The target is D-alanine--poly(phosphoribitol) ligase subunit 2 from Burkholderiales.

Target sequence: MTTPAEIEQQLIALIQSAILKKVDPEVPLLESGLLDSVAAVELMLAIESRFGCTVPITEAQEHLYSVRTLTDFVVANAA

Starting nanobody, numbered sequentially along its chain: QVQLQESGGGLVQAGGSLRLSCAVSGSLPSINVLGWYRQAPGKQREFVASIFSDGRTIYRDSVKGRFTISRDNAKNTVYLQMNSLKPEDTAVYYCNAILRYSTSVADLEEYWGQGTQVTVSS

In silico complex, binder last:
């Protein structure tokens, strides 16, 4: 039902709401400074709330690298 | 350093209510997130609700409107008021703390309580 493209668009909306800036799917969110640790925690919890999957704190740097990597994680782990 | 102790679990009828408490001992940085997760037998632990140190809350969709998270900063305690309980809410409930020491996600620290059993009978 929900496609990867739809998940990506939902994640873009969540991230833009958290940082109040437009974001491209390939932009390095953490390395660029767009997503700091507070915004990252808020985003990880929003993902748990909406998609039912948990981004482990110890793996946050890997999965929050970009919208694209986060989309891949959610597609693979959504309940 | 930081220790979490849950209380308030027990056996309750479907439709009933329980209030969980989690006492937090130790020093918390000014920016922190306290919350509740739950795990039913044979299932993965799942998010229930969180409350940020600034008062913002996030809930799992399935508990919105039934559960309320709150915190008392003077007592260093987080609460979960659970109303309209259903048998599917049966689980061990874990208190959780995410502590923010810097802007880097690499410096986040996470702590867990030992859990308190909630059983909802039909």
């Amino acid at each position: 039902m929900t496609t990867p493209a739809e998940i990506e668009q939902q994640l873009i909306a969540l991230i833009q709401s958290a940082i109040l800036k437009k974001v491209d799917p390939e932009v390095p969110l953490l390395e660029s400074g767009l997503l700091d640790s507070v915004a990252a925690v808020e985003l990880m919890l929003a993902i748990e709330s909406r998609f039912g999957c948990t981004v482990p704190i110890t793996e946050a740097q890997e999965h929050l690298y970009s919208v694209r990597t986060l989309t891949d994680f959610v597609v693979a782990n959504a309940a | 350093q930081v220790q979490l102790q849950e209380s308030g679990g027990g056996l309750v009828q479907a439709g009933g209510s329980l209030r969980l408490s989690c006492a937090v001992s130790g020093s918390l940085p000014s920016i922190n997130v306290l919350g509740w997760y739950r795990q039913a037998p044979g299932k993965q632990r799942e998010f229930v609700a969180s409350i940020f140190s600034d008062g913002r809350t996030i809930y799992r969709d399935s508990v919105k409107g039934r559960f309320t998270i709150s915190r008392d900063n003077a007592k260093n305690t987080v609460y979960l008021q659970m109303n309209s309980l259903k048998p599917e809410d049966t689980a061990v409930y874990y208190c959780n703390a995410i502590l923010r020491y810097s802007t880097s996600v690499a410096d986040l620290e996470e702590y867990w309580g030992q859990g308190t059993q909630v059983t909802v009978s039909s």

Every structure and outcome here is a computer prediction, not a measurement.

## Step 1

The binder's Thr103 makes two backbone hydrogen bonds to target Ser37, and its Leu108 rests against target Ser37, Val41 and Ile57. Does isoleucine in place of both Thr103 and Leu108 affect binding?

It seems to: predicted binding weakens. Ile108 keeps the same partners, but Ile103 drops one hydrogen bond, and binder Phe52 and Ile98 lose hydrophobic contacts, suggesting a looser fit. The template, meaning the best design so far, changes only when a step beats it.

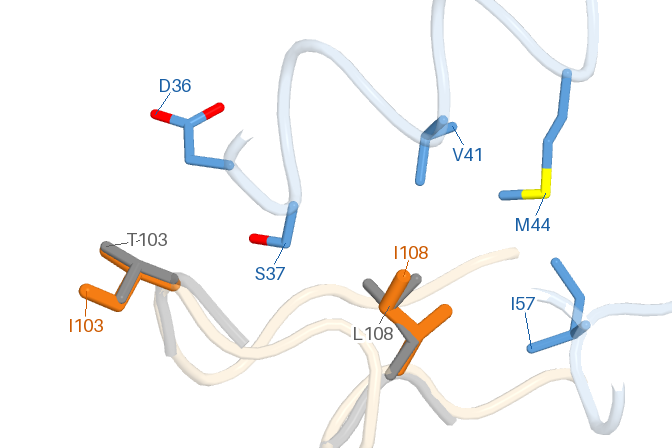
Isoleucine in place of Thr103 and Leu108 near target Ser37, Val41 and Ile57, with old side chains gray, new ones orange and target residues blue. These views use one predicted model apiece and draw its polar contacts as dashes; a bond that most other predictions lack is treated as absent in the text.

## Step 2

Binder Val33 grazes target Val41 and Leu45, while Leu108 also meets target Val41. Is isoleucine in place of Val33, with tyrosine in place of Leu108, bad news?

Yes, predicted binding suffers badly. No reliable bound structure emerges, so crowding by the tyrosine ring is only a guess.

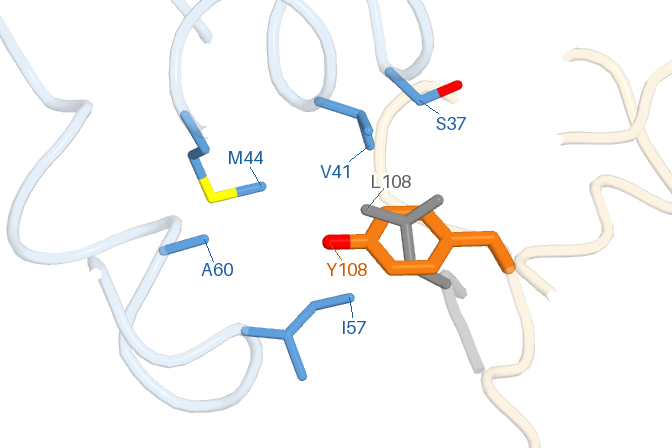
Tyrosine in place of Leu108, near target Ser37, Val41 and Ile57.

## Step 3

Binder Ile98 contacts target Val41 and Ile57, and Val105 nestles among target Leu30, Ser37, Ala60 and Gln61. Does tryptophan in place of Ile98, with threonine in place of Val105, hurt?

Yes, it hurts predicted binding severely, leaving the arrangement uncertain. Tryptophan may be too bulky, or threonine's hydroxyl may be costly to bury.

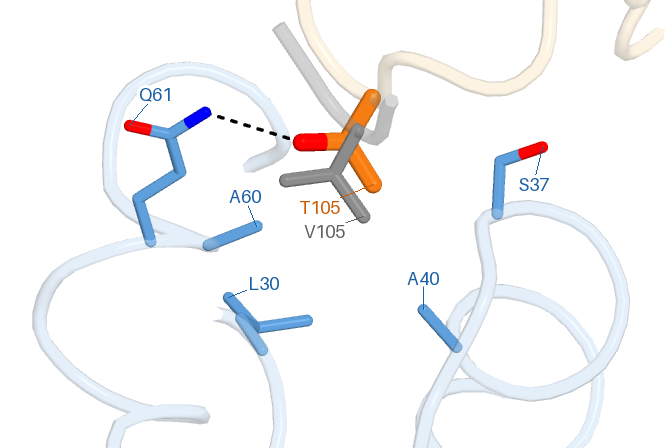
Threonine in place of Val105, near target Leu30, Ala60 and Gln61.

## Step 4

Binder Arg56 forms a salt bridge with target Glu42, and Leu108 lies against target Val41 and Ile57. With lysine in place of Arg56 and phenylalanine in place of Leu108, is binding kept, gained or lost?

Much is likely lost, and no dependable complex appears. Lysine keeps the charge but has less reach, and another ring at 108 may fit poorly.

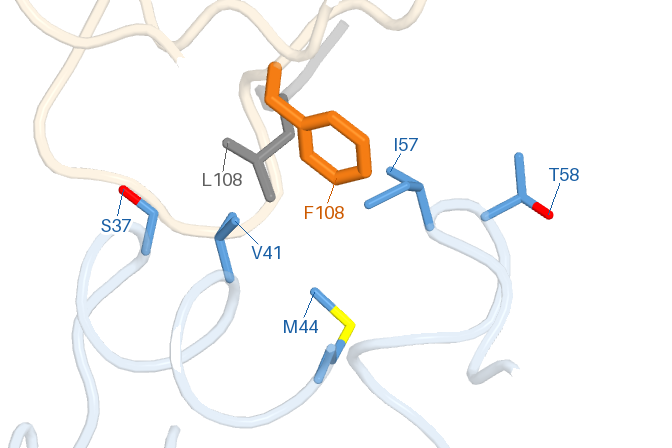
Phenylalanine in place of Leu108, overlaid on the template's pose near target Val41 and Ile57.

## Step 5

Binder Ile58 covers target Leu45, and Ile98 meets target Val41 and Ile57. Is binding gained or reduced with lysine in place of Ile58 and phenylalanine in place of Ile98?

Sharply reduced, in the prediction, with no trustworthy placement. Charge beside a hydrophobic residue, or extra bulk at 98, could be responsible.

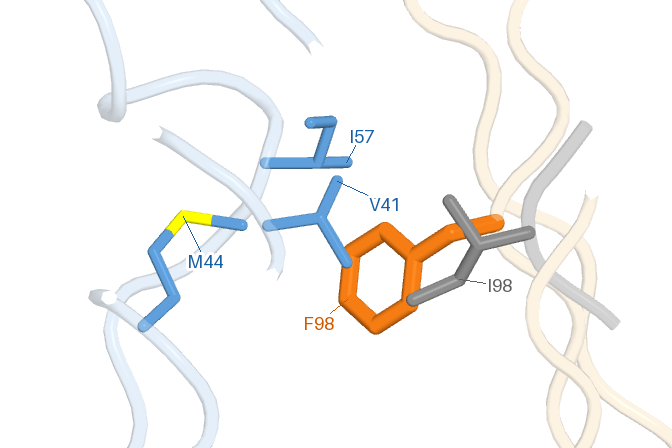
Phenylalanine in place of Ile98, near target Val41, Met44 and Ile57.

## Step 6

Binder Thr103 and Val105 both contact target Ser37, the valine also reaching target Leu30 and Ala60. How does glycine in place of Thr103, with isoleucine in place of Val105, compare with the template?

It falls behind in predicted binding, and its position is unclear. Glycine may loosen this CDR3 loop, or isoleucine may overfill valine's niche.

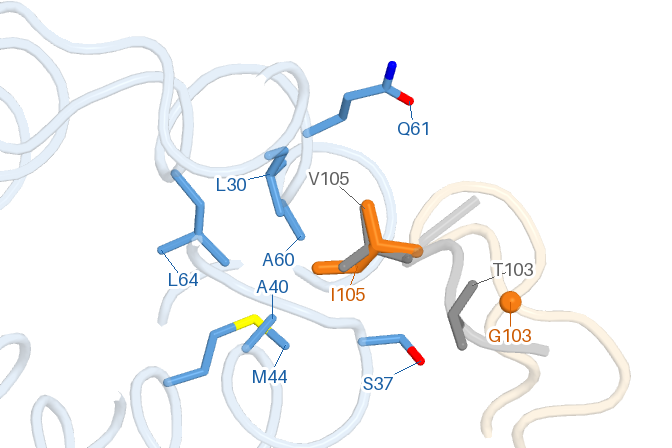
Glycine in place of Thr103 and isoleucine in place of Val105, near target Leu30, Ser37 and Ala60.

## Step 7

Binder Ile58 and Ile98 touch the hydrophobic patch of target Leu45, Val41 and Ile57. Does histidine in place of Ile58, with phenylalanine in place of Ile98, affect binding?

Apparently so: predicted binding collapses, without a credible complex. Phe98 is shared with step 5, making it a suspect, though it is never tested alone.

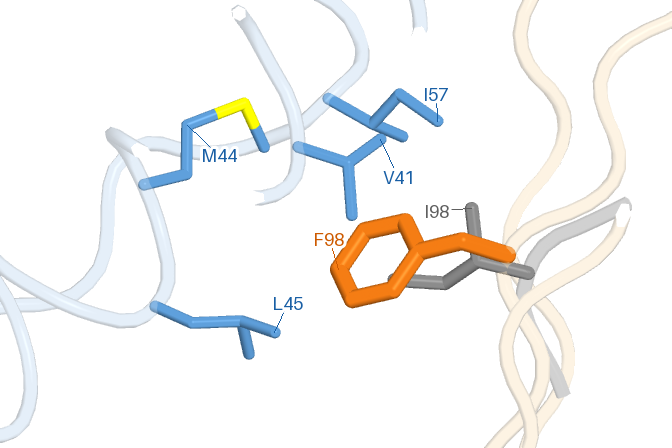
Phenylalanine in place of Ile98, near target Val41, Leu45 and Ile57.

## Step 8

Binder Ser50 brushes target Leu45, and Arg56 pairs with target Glu42. Is proline in place of Ser50, with phenylalanine in place of Arg56, bad news?

Yes, predicted binding suffers greatly, and the docking is unresolved. Phenylalanine cannot form the salt bridge, and proline may distort the strand.

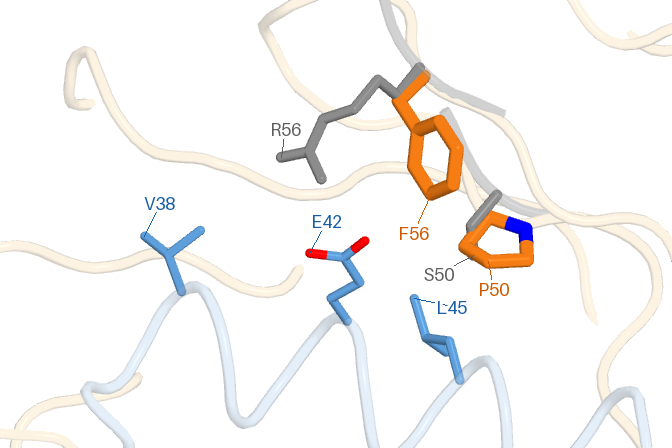
Proline in place of Ser50 and phenylalanine in place of Arg56, overlaid on the template's pose near target Glu42 and Leu45.

## Step 9

Binder Thr103 bonds to target Ser37, and Glu110 leans on target Ile57. Does histidine in place of Thr103, with tryptophan in place of Glu110, hurt?

Yes, predicted binding drops steeply. Either ring might fit awkwardly, but there is no dependable structure to tell.

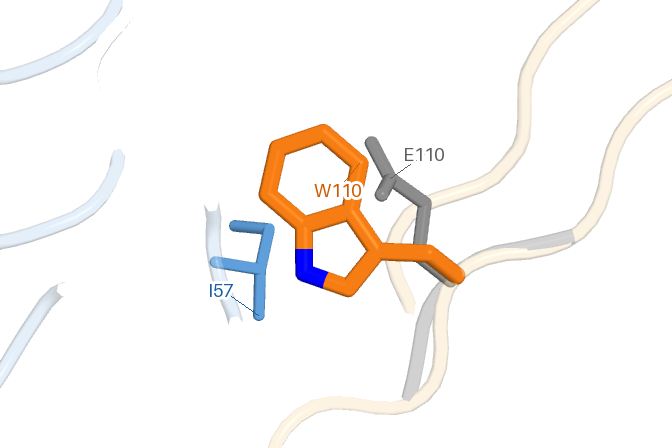
Tryptophan in place of Glu110, overlaid on the template's pose beside target Ile57.

## Step 10

Binder Ser50 touches target Leu45 lightly, and Ile58 more firmly. With arginine in place of Ser50 and leucine in place of Ile58, is binding kept, gained or lost?

Some is likely lost, and the new contacts are uncertain. Leucine is a mild change, so a long, charged arginine beside target Leu45 seems the likelier problem.

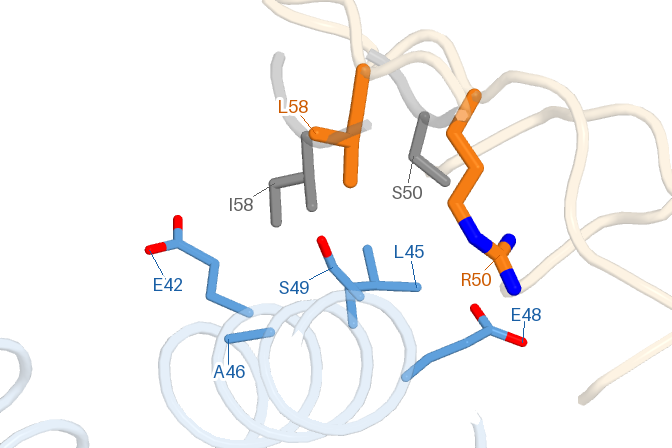
Arginine in place of Ser50 and leucine in place of Ile58, near target Glu42, Leu45 and Glu48.

## Step 11

Binder Val33 only skims target Val41 and Leu45, while Glu110 rests on target Ile57. Is binding gained or reduced with phenylalanine in place of Val33 and glutamine in place of Glu110?

Gained, by prediction, and both replacements join the template. Phe33 presses against target Val41, Glu42 and Leu45, although binder Phe52 leaves Val41. Gln110 keeps the Ile57 contact. The ring plausibly fills spare room, but shedding a negative charge near this acidic target may also help.

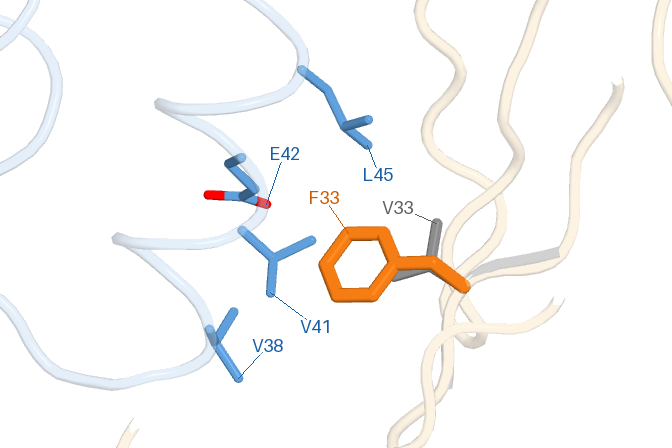
Phenylalanine in place of Val33, near target Val41, Glu42 and Leu45.

## Step 12

Binder Ser50 still grazes target Leu45, and Thr103 bonds to target Ser37. How does tyrosine in place of Ser50, with glycine in place of Thr103, compare with the template?

Its predicted binding is far behind. Tyr50 settles against target Leu45, but Gly103 loses both hydrogen bonds, and binder Ser102 loses its own to Ser37. Binder Ile31 and Phe33 also shed contacts. Releasing the loop probably outweighs the gains, which include a backbone bond from binder Phe47 to target Glu48.

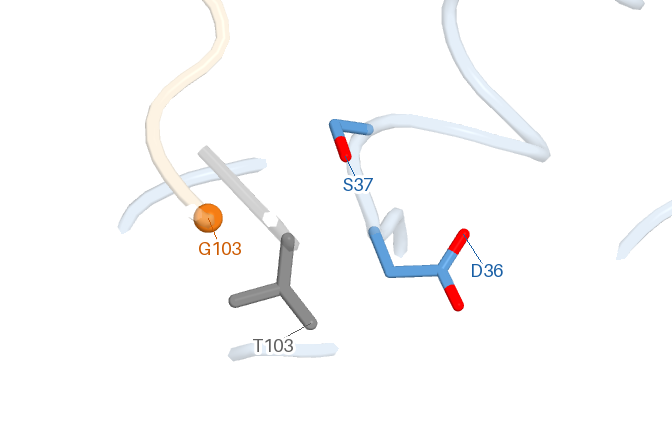
Glycine in place of Thr103, near target Asp36 and Ser37.

## Step 13

Binder Ile31 lies against target Val38, and Ser104 brushes target Ser37. Does asparagine in place of both Ile31 and Ser104 affect binding?

It seems to: predicted binding declines. Asn31 makes no stable contact, and Asn104 merely skims target Ser37 and Gln61. Binder Arg100 moves against Ser37, but perhaps too little replaces the lost Val38 contact.

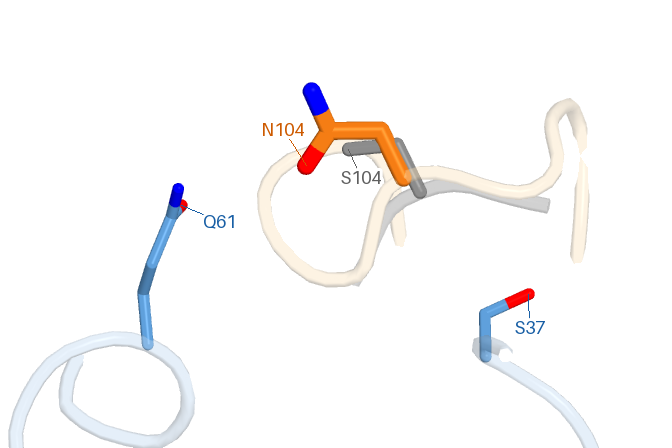
Asparagine in place of Ser104, near target Ser37 and Gln61.

## Step 14

Binder Ile31 meets target Val38, and Thr103 holds target Ser37. Is lysine in place of Ile31, with serine in place of Thr103, bad news?

No, good news: predicted binding rises, and both enter the template. Ser103 keeps both hydrogen bonds, while Lys31 only grazes Val38, so close packing there looks dispensable. Binder Ile58 reaches target Glu42, and Phe47's backbone takes over from binder Tyr37 in bonding to target Glu48. Lysine may complement the target's negative charge, but the contacts give no clear cause.

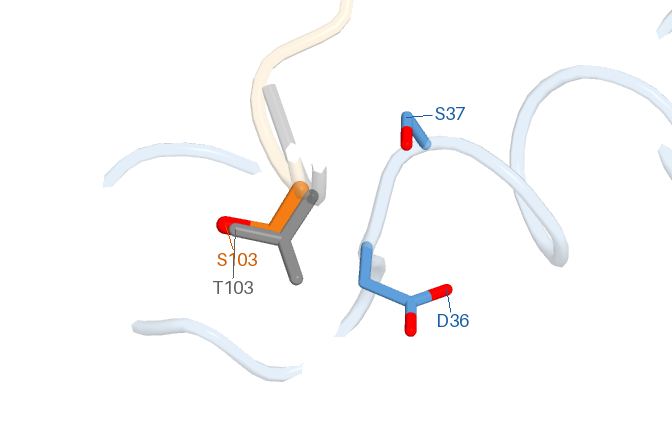
Serine in place of Thr103, near target Asp36 and Ser37.

## Step 15

Binder Ser50 lightly touches target Leu45, and Ile98 contacts target Val41 and Ile57. Does glycine in place of Ser50, with leucine in place of Ile98, hurt?

Yes, predicted binding falls heavily, with no reliable pose. Glycine may destabilize the strand, or position 98 may need isoleucine's particular branching.

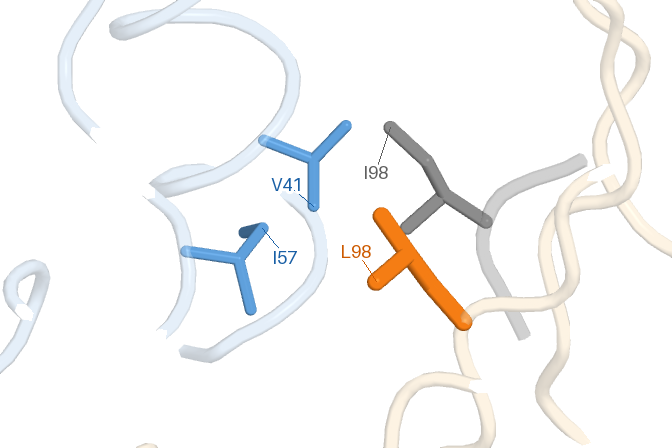
Leucine in place of Ile98, near target Val41 and Ile57.

## Step 16

Binder Tyr59 now just brushes target Ser49, while Arg100 hydrogen-bonds to target Ser37 and touches Val38. With tryptophan in place of Tyr59 and isoleucine in place of Arg100, is binding kept, gained or lost?

Likely gained, and the template takes both. Trp59 bonds to target Ser49 through its backbone, and Ile100 keeps only the Val38 contact. Binder Tyr37 recovers target Glu48 from Phe47 and Phe33 firms up on target Leu45, while Ser103 and Leu108 loosen their hold on target Ser37. Isoleucine may suit the hydrophobic valine better, though either replacement could drive the gain.

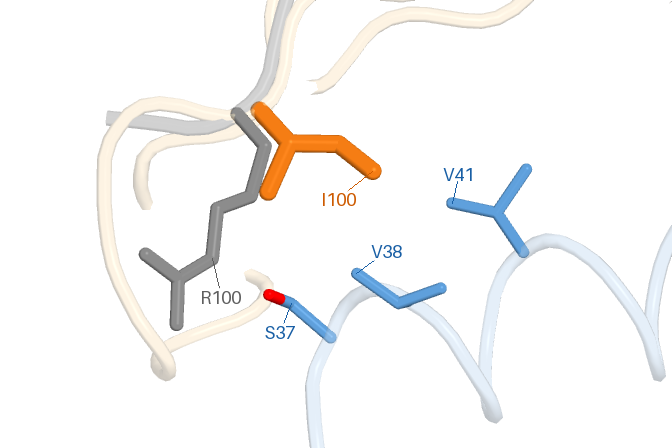
Isoleucine in place of Arg100, near target Ser37, Val38 and Val41.

## Step 17

Binder Ile58 contacts target Glu42 and Leu45, and Ser103 shares a backbone hydrogen bond with target Ser37. Is binding gained or reduced with asparagine in place of Ile58 and arginine in place of Ser103?

Neither: predicted binding is about level, so the template stays. Arg103 keeps that bond and adds a salt bridge to target Asp36 and a bond to target Gly33's backbone. Asn58 retains only Leu45, and binder Tyr37 and Phe47 lose some packing. Gains and losses may cancel.

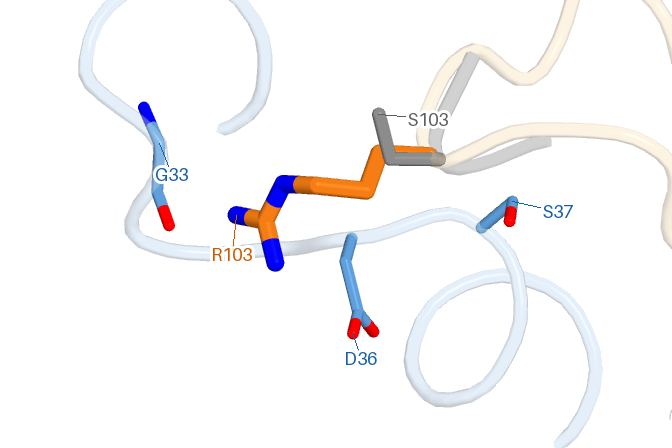
Arginine in place of Ser103, near target Gly33, Asp36 and Ser37.

## The final design

The best design comes from step 16 and carries Lys31, Phe33, Trp59, Ile100, Ser103 and Gln110. Its interface is confidently modelled, and it is predicted to bind far better than the start.

Final sequence: QVQLQESGGGLVQAGGSLRLSCAVSGSLPSKNFLGWYRQAPGKQREFVASIFSDGRTIWRDSVKGRFTISRDNAKNTVYLQMNSLKPEDTAVYYCNAILIYSSSVADLEQYWGQGTQVTVSS

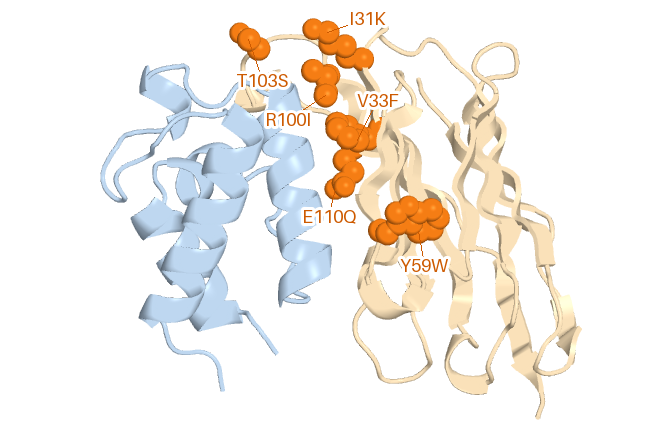
The final complex, with the target pale blue, the binder pale orange and side chains changed from the start as orange spheres.

## What the target wants

The predictions favor hydrophobic cover over target Val38, Val41, Leu45 and Ile57, supplied by aromatic binder residues at 33, 47 and 52 and aliphatic ones at 58, 98, 100 and 108. Binder Val105 fills the niche by target Leu30 and Ala60.

They also favor polar anchors: binder Arg56 to target Glu42, Tyr37 to target Glu48, and backbone bonds from 59 to target Ser49 and from 102 and 103 to target Ser37. Serine suits 103, and arginine appears tolerated.

Avoid glycine at 103 and rings at 98 or 108, and be wary of changing binder Ser50, Arg56, Ile98, Val105 or Leu108, since every variant that does so is predicted to bind less well. Because all replacements come in pairs, these preferences remain inferences.